A phenylalanine on a loop beside a stretch of helices was the landmark of this site. The target was a DNA-binding MarR family transcriptional regulator from Rhizorhapis suberifaciens, and the binder was a two-helix miniprotein of 63 residues. All structures and effects here were computed, and none was confirmed by experiment.

Target sequence: MQVMLVVGDFMELPCEEYARHVLEDRTDINAEQLKGDMIKRLASTRRGSEEPTIALAETLILMRRRREEALGRELFADPAWDILLDLYVARSRNRPISISSLCIAASVPATTALRWINSLAERGWLIREADPNDGRRMYVRLTDEASSKMRDFLNSCLTAE

Starting binder: SKEEIKQRIKETKAKRAGLIKELAKLLKELASSKNRRKIKKEIKDISDRIEMLFVKEVVLEAQ

This is the structural model for those sequences.
């Protein structure tokens, strides 16, 4: 039985071992660099230079983007998760996120991203606020409750259990 | 202990490598299967597990 050679050409994949190596190359092309960078960042949080859940959130964002570059967005879309990660990082840095920027972070068409933003707002995960200096611009922030839930989840990932 | 951590890193790496292998099989099956919705769900689930195992490796290696 022949394994298809390339993800986009499923009829010619070679043996399972060769397909695994191709997939690893396309999904992990800079994985060792990302891993090394994250290890350094997590080790440095012990010195108080950076909050470890923020470092983890940014690493997750980068990993998700690399997977999209290698395998496309269709099979792996999770717009609610991508939105929450982006807002979590932005909140820690006192950086307001515009709705348009957040739609880009969601990695889905803008109309779909807007529906998820509205749904998350209705569920109490985020708040939309008008820019006091430009009423045409809307910003988005995590609620205090959502930020706590995100931190608790990310901390559970950091315990290595 | 340092020896326990090294062993857990090895085990986590082995688990992630195995799931990557399964992902490759599922991507191949997607092209020819009539059960595309089920296979897509399996692909998403395995990809999420691979991601979390990568995080576990990083956390263990940072200790």

Each step made one or more swaps in the template, meaning the best binder so far.

## Step 1: R8H+A31M+F54Y+E57D

Binder R8 bonded to target A160 and E161, while A31 had no steady partner. Binder F54 lay against target L34, K35 and M63, and E57 paired with that lysine. The change seemed to do nothing, so the template stood. H8 lost both bonds and Y54 lost target L34, but M31 reached target V3 and D57 kept the salt bridge. Gains and losses may have balanced.

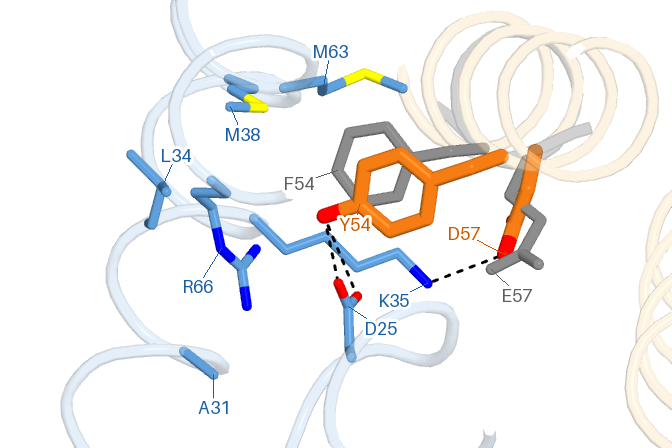
F54Y and E57D near target L34, K35 and M63, with old side chains gray, new ones orange and target residues blue. Only one of the repeated predictions is pictured each time, with dashes for its possible hydrogen bonds; a bond that most other predictions lack is treated as absent in the text.

## Step 2: A31I+I43V+A62L

Binder A31 was free, I43 touched target F76, and A62 touched target I39 and L42. These swaps were predicted to be neutral for binding and were not kept. I31 grazed target M11, V43 added target L75, and L62 added target A43 and a backbone hydrogen bond to R46. More contact apparently did not mean a better fit.

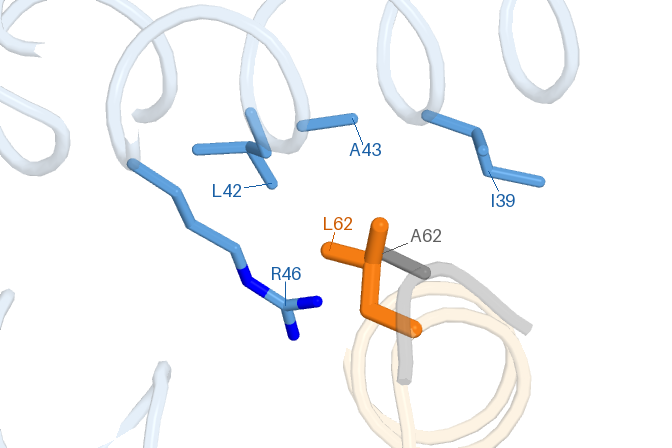
A62L beside target I39, L42, A43 and R46.

## Step 3: K28Q+I43L+S47A+F54W

Binder K28 touched target L13, I43 and S47 shared target F76, and S47 also met target R67. Binder F54 occupied the patch around target M63. The bottom line was improved predicted binding, and this became the template.

In a shifted pose, W54 kept the old contacts and added target M38 and T59. Q28 moved to target C15, L43 stayed on target F76, and the A47 backbone bonded to target R67. The larger indole plausibly filled its patch better, although no swap was isolated.

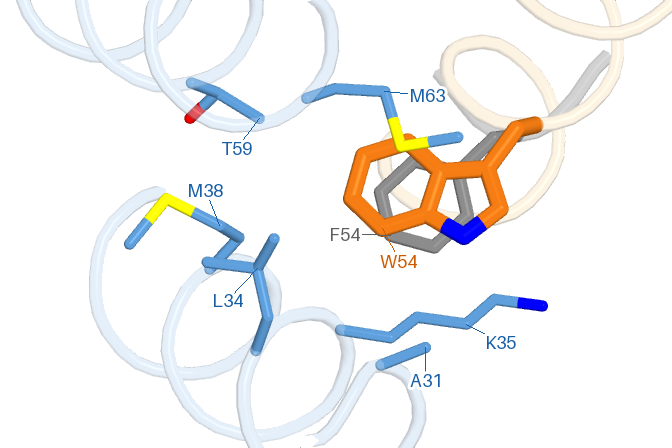
F54W among target L34, K35, M38, T59 and M63.

## Step 4: L23V+A24V+K44F+K56T

Binder L23 and A24 touched target L23 and C15, respectively. Binder K44 lay on target F76 and paired with D78, while K56 bonded to the target E161 backbone. Modeling suggested a large loss of affinity, and the swaps were dropped. V24 met target R20, V23 and T56 lost contact, and F44 touched target F76 and D78 without a salt bridge. The pose shifted and bonds to target R67 broke, so lost polar pairing may have been responsible.

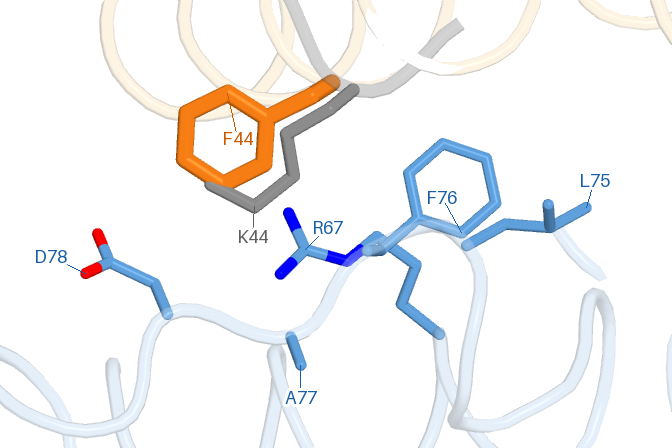
K44F near target R67, F76 and D78.

## Step 5: K40E+K44E+V59Y+A62W

Binder K40 touched target L75, and K44 paired with target D78. Binder V59 met target L42, L158 and A160, and A62 met target L42 and A43. Predicted binding strength was far lower than for the template, which stayed. No reliable pose emerged, so repulsion from target D78 and crowding by the new rings were only possibilities.

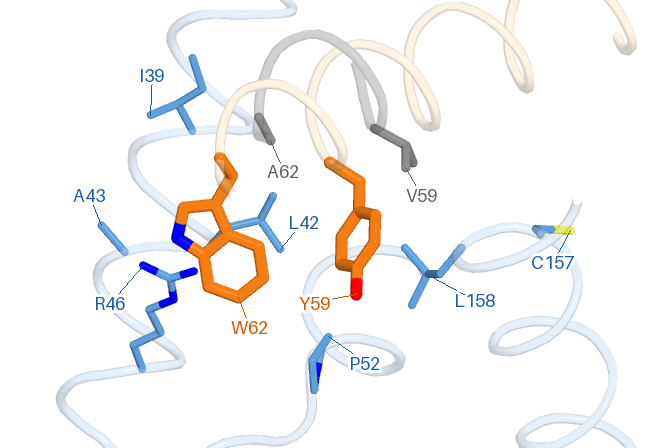
A62W and V59Y with target I39, L42, R46 and L158.

## Step 6: K44W+A47M+V59L

Binder K44 and A47 sat by target R67 and F76, with V59 on target L42, L158 and A160. Relative to the template, this set was likely detrimental to binding, and it was discarded. The binder docked differently, with W44 and M47 around target Y18 and L59 on target A55 and L56. The added bulk may not have fitted the earlier arrangement.

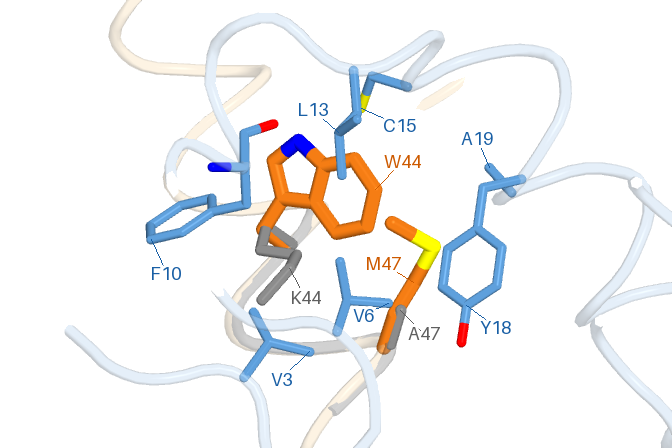
K44W and A47M near target F10, L13, C15 and Y18, with the old binder overlaid on the new pose.

## Step 7: E51Q+W54S+E57M+E61F

Binder E51 paired with target R64 and R67, and E57 with target K35. Binder W54 covered the patch around target M63, and E61 touched target I39. The change seemed to hurt badly and was not kept. The binder could not be placed with confidence, perhaps because it had given up its salt bridges here along with a large ring.

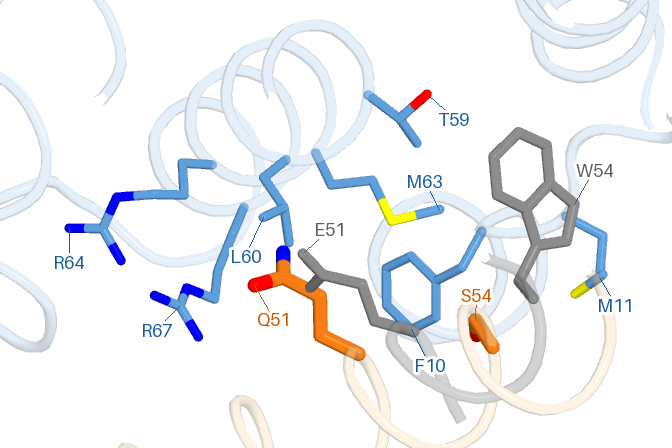
E51Q and W54S with target T59, M63, R64 and R67.

## Step 8: V55Y

Binder V55 rested on target L60. Tyrosine was predicted to be strongly detrimental to binding, so valine stayed. Y55 reached target T59, L60 and M63, but the pose shifted, parting binder V59 from target L42 and breaking the A47 bond to target R67. The ring was probably too large for this space.

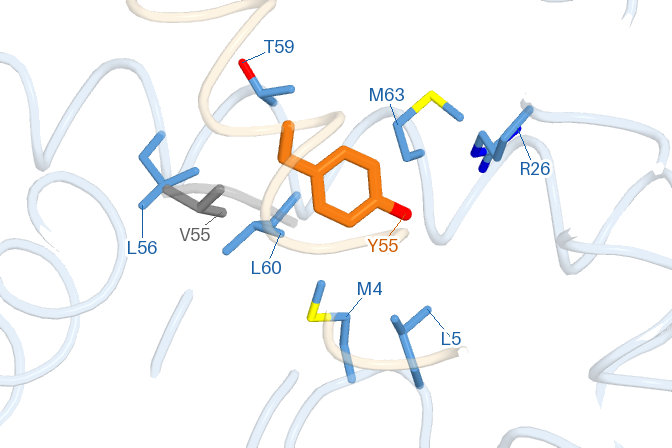
V55Y beside target L56, T59, L60 and M63.

## Step 9: V58W

Binder V58 nestled against target K35, M38 and I39. The result was poorer predicted binding, and the template stood. As the pose shifted, W58 took up the very target residues that binder W54 had contacted, and W54 lost target K35. The tryptophans seemed to compete for one patch.

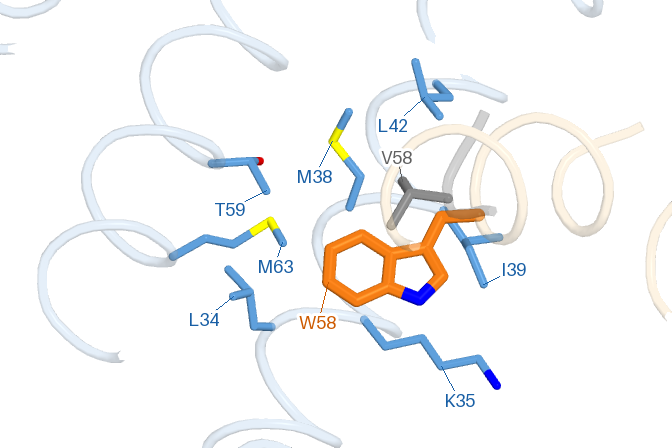
V58W among target L34, K35, M38, T59 and M63.

## Step 10: L30F

Binder L30 only brushed target L75. Modeling suggested that the binder retained its affinity, and the swap was not adopted. F30 settled onto that leucine, but the extra hydrophobic contact was apparently worth little.

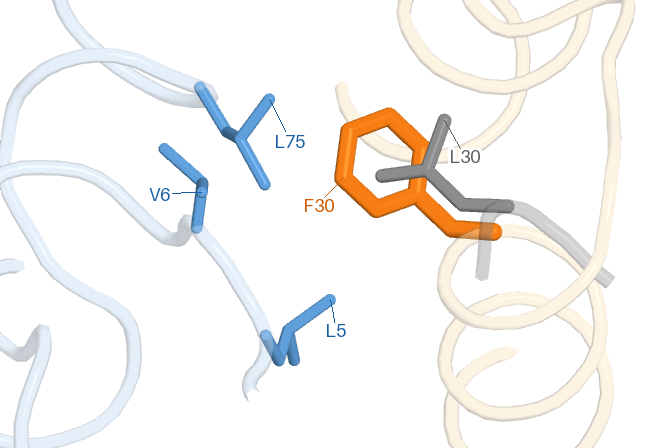
L30F with target L5, V6 and L75.

## Step 11: E51K

Binder E51 formed salt bridges with target R64 and R67. Computed binding strength fell below that of the template, which was retained. The binder adopted another pose, with K51 on target V22. The arginines probably repelled a positive charge where they had attracted a negative one.

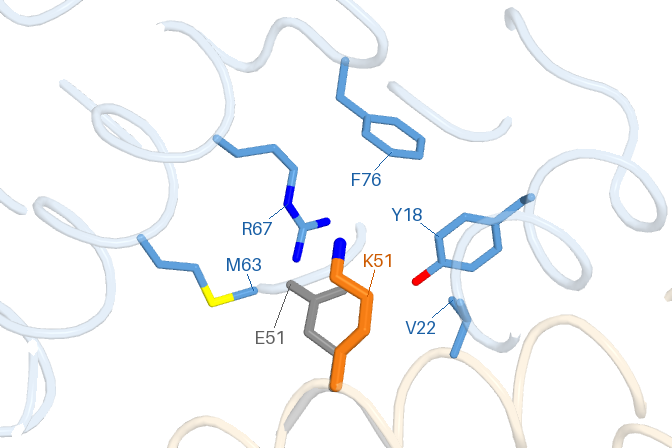
E51K with target Y18, V22 and R67, with the old binder overlaid on the new pose.

## Step 12: L43F

Binder L43 leaned on target F76. The swap was likely neutral for binding, so leucine remained. F43 added target L75, while a shift in pose traded contacts elsewhere. This position seemed to tolerate a phenyl ring without profiting from it.

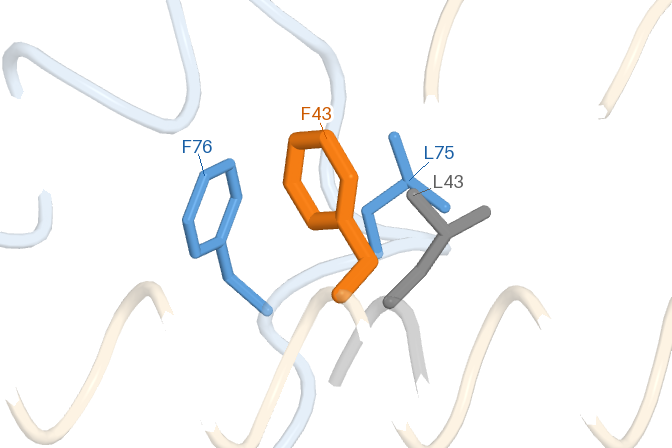
L43F beside target L75 and F76.

## Step 13: E51D

Binder E51 still bridged target R64 and R67. Shortening it seemed to help, and D51 entered the template. The aspartate kept the salt bridge to target R67, gave up R64 and touched M63. Since the charge was unchanged, the shorter reach probably suited the spacing better.

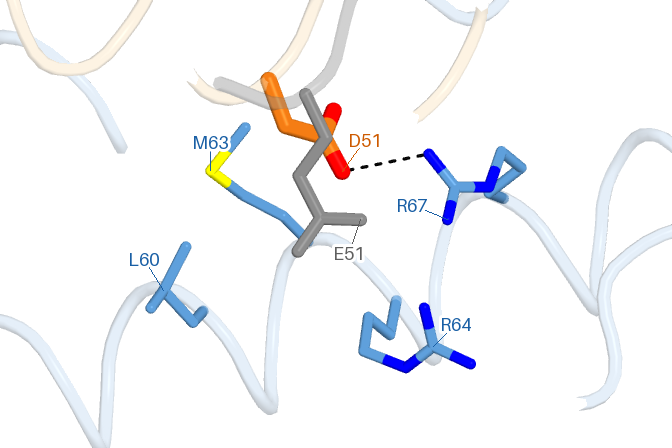
E51D near target M63, R64 and R67.

## Step 14: R8K+K21R+L43W

Binder R8 and K21 grazed target E161 and E16, respectively, and L43 touched target F76. These swaps were predicted to be very detrimental to binding and were dropped. K8 and R21 had no steady partners, and W43 covered target L75 and F76. Binder L23, A24 and Q28 lost contacts, suggesting that the first helix had loosened, though no single swap could be blamed.

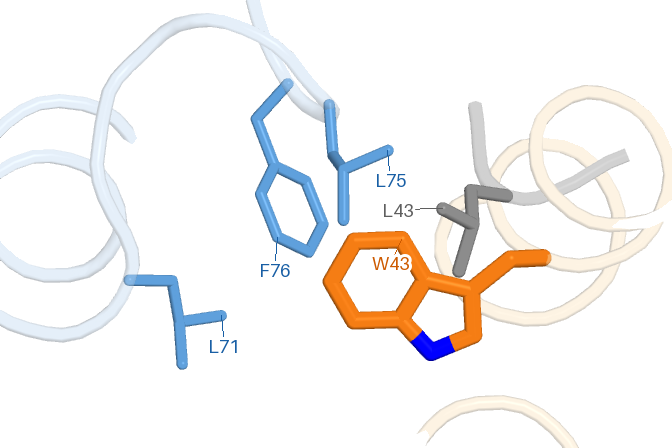
L43W beside target L71, L75 and F76.

## Step 15: A62D

Binder A62, near the end of the second helix, touched target L42. The verdict was improved predicted binding, and D62 joined the template. It kept that contact and formed a salt bridge with target R46. Charge pairing was the likely reason, consistent with the lack of gain from the leucine-containing set in step 2.

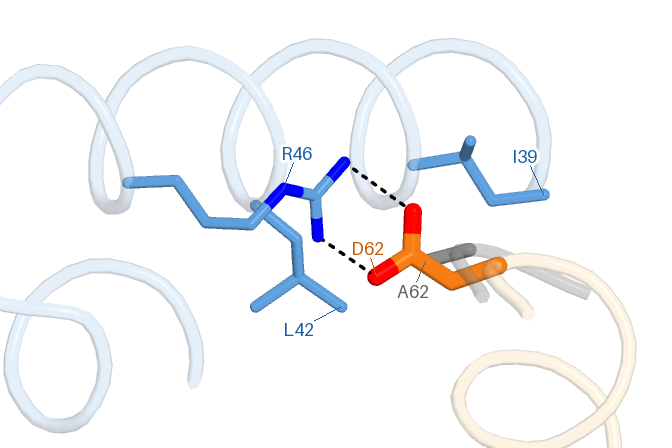
A62D with target I39, L42 and R46.

## Step 16: G18A+L23I+D48Q

Binder G18 had no steady partner, L23 touched target F76, and D48 sat near the like charge of target D78. Modeling suggested a gain in affinity, and all the swaps were carried forward.

Q48 lay against target W81 and hydrogen-bonded to it, I23 added target T27, and A18 remained free. Relief of repulsion, better packing and alanine's preference for helices could each have contributed.

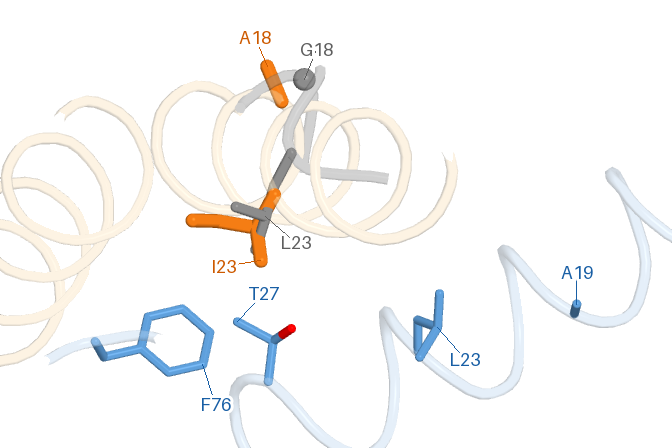
L23I and G18A with target A19, L23, T27 and F76.

## Step 17: Q28K+L43I+D62A

Binder Q28 now hydrogen-bonded to target R20 and the E16 backbone. Binder L43 touched target F76, and D62 paired with target R46. Predicted binding strength was far below that of the template, which stayed. I43 kept its contact, but K28 merely skimmed target E16, and A62 touched target L42 with no salt bridge. Losing polar links on both helices probably mattered.

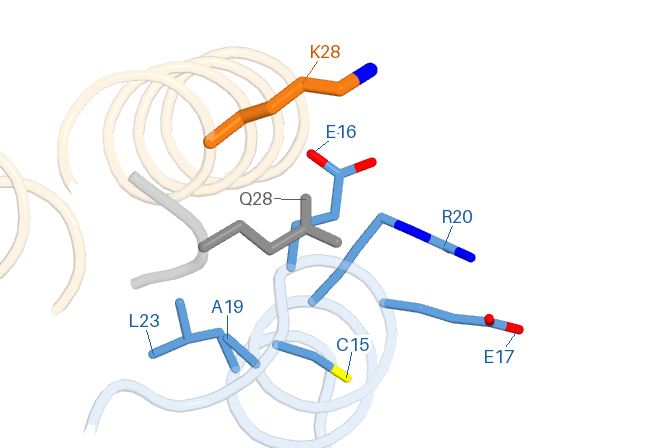
Q28K near target E16, R20 and L23.

## Step 18: K25R+Q28K+W54F+D62A

Binder K25 brushed target R20, Q28 and D62 held the same polar links, and W54 filled its patch while bonding to the target A31 backbone. This set was likely very detrimental to binding and was discarded. R25 had no steady partner, the links at 28 and 62 vanished again, and F54 lost the hydrogen bond along with target M38 and T59. The overlap with step 17 left the cost of the smaller ring uncertain.

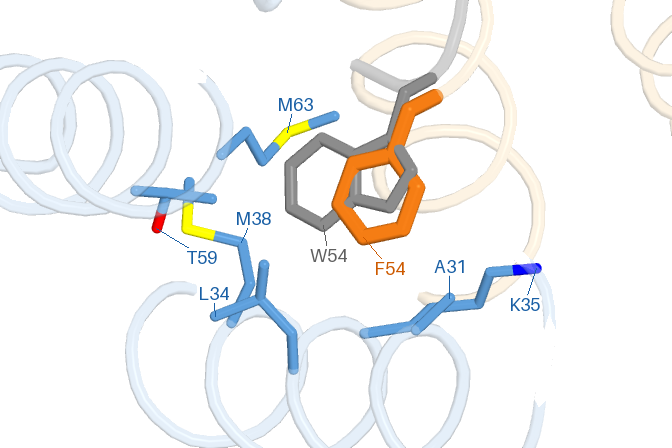
W54F among target A31, L34, M38, T59 and M63.

## Step 19: R8N+K21Y+V59F

Binder R8 and K21 lightly touched target E161 and E24, respectively, and V59 rested on target L158 and A160. The change seemed to hurt greatly and was not kept. N8 lost contact, Y21 met target R20, and F59 added target T159. Binder I20, however, left target E24, T27 and D28, so the new rings may have disturbed the seating of the first helix.

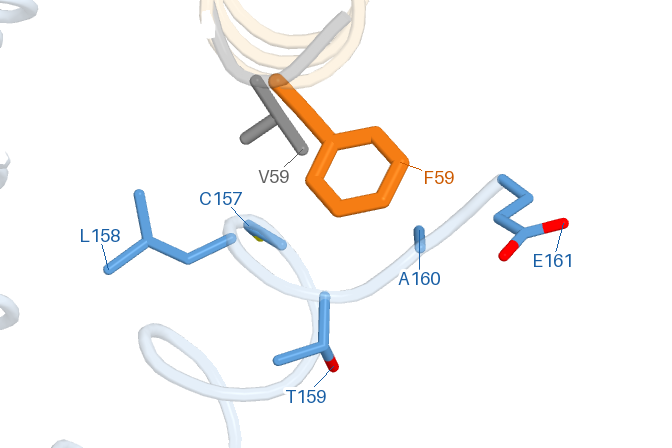
V59F beside target L158, T159 and A160.

## What the target favored

The best design came from step 16 and was predicted to bind far better than the start. It carried G18A+L23I+K28Q+I43L+S47A+D48Q+E51D+F54W+A62D.

Final binder: SKEEIKQRIKETKAKRAALIKEIAKLLQELASSKNRRKIKKELKDIAQRIDMLWVKEVVLEDQ

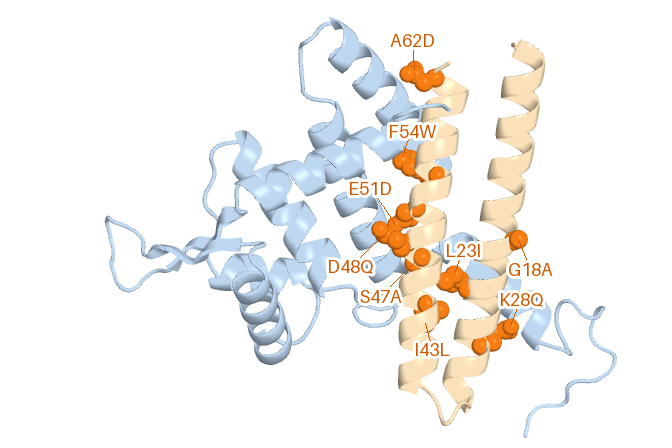
The final complex, with the target pale blue, the binder pale orange and side chains that differ from the start as orange spheres.

The predictions favored acids facing the target's arginines. Single swaps supported aspartate at binder position 51, opposite target R67, and at 62, opposite target R46. Evidence from combined swaps pointed to tryptophan at 54 for the patch around target M38 and M63, and to glutamines at 28 and 48 for hydrogen bonds to target R20 and W81.

Around target F76, the favored design used aliphatic side chains at binder positions 23, 27, 43 and 47, with phenylalanine tolerated at 43. Compact valines at 55, 58 and 59 completed the hydrophobic face.

The predictions disfavored a positive charge at 51 and large rings at 55 or 58. Less certainly, because other swaps came along, they also argued against aromatics at 59, tryptophan at 43 or 62, and replacing binder K44 beside target D78.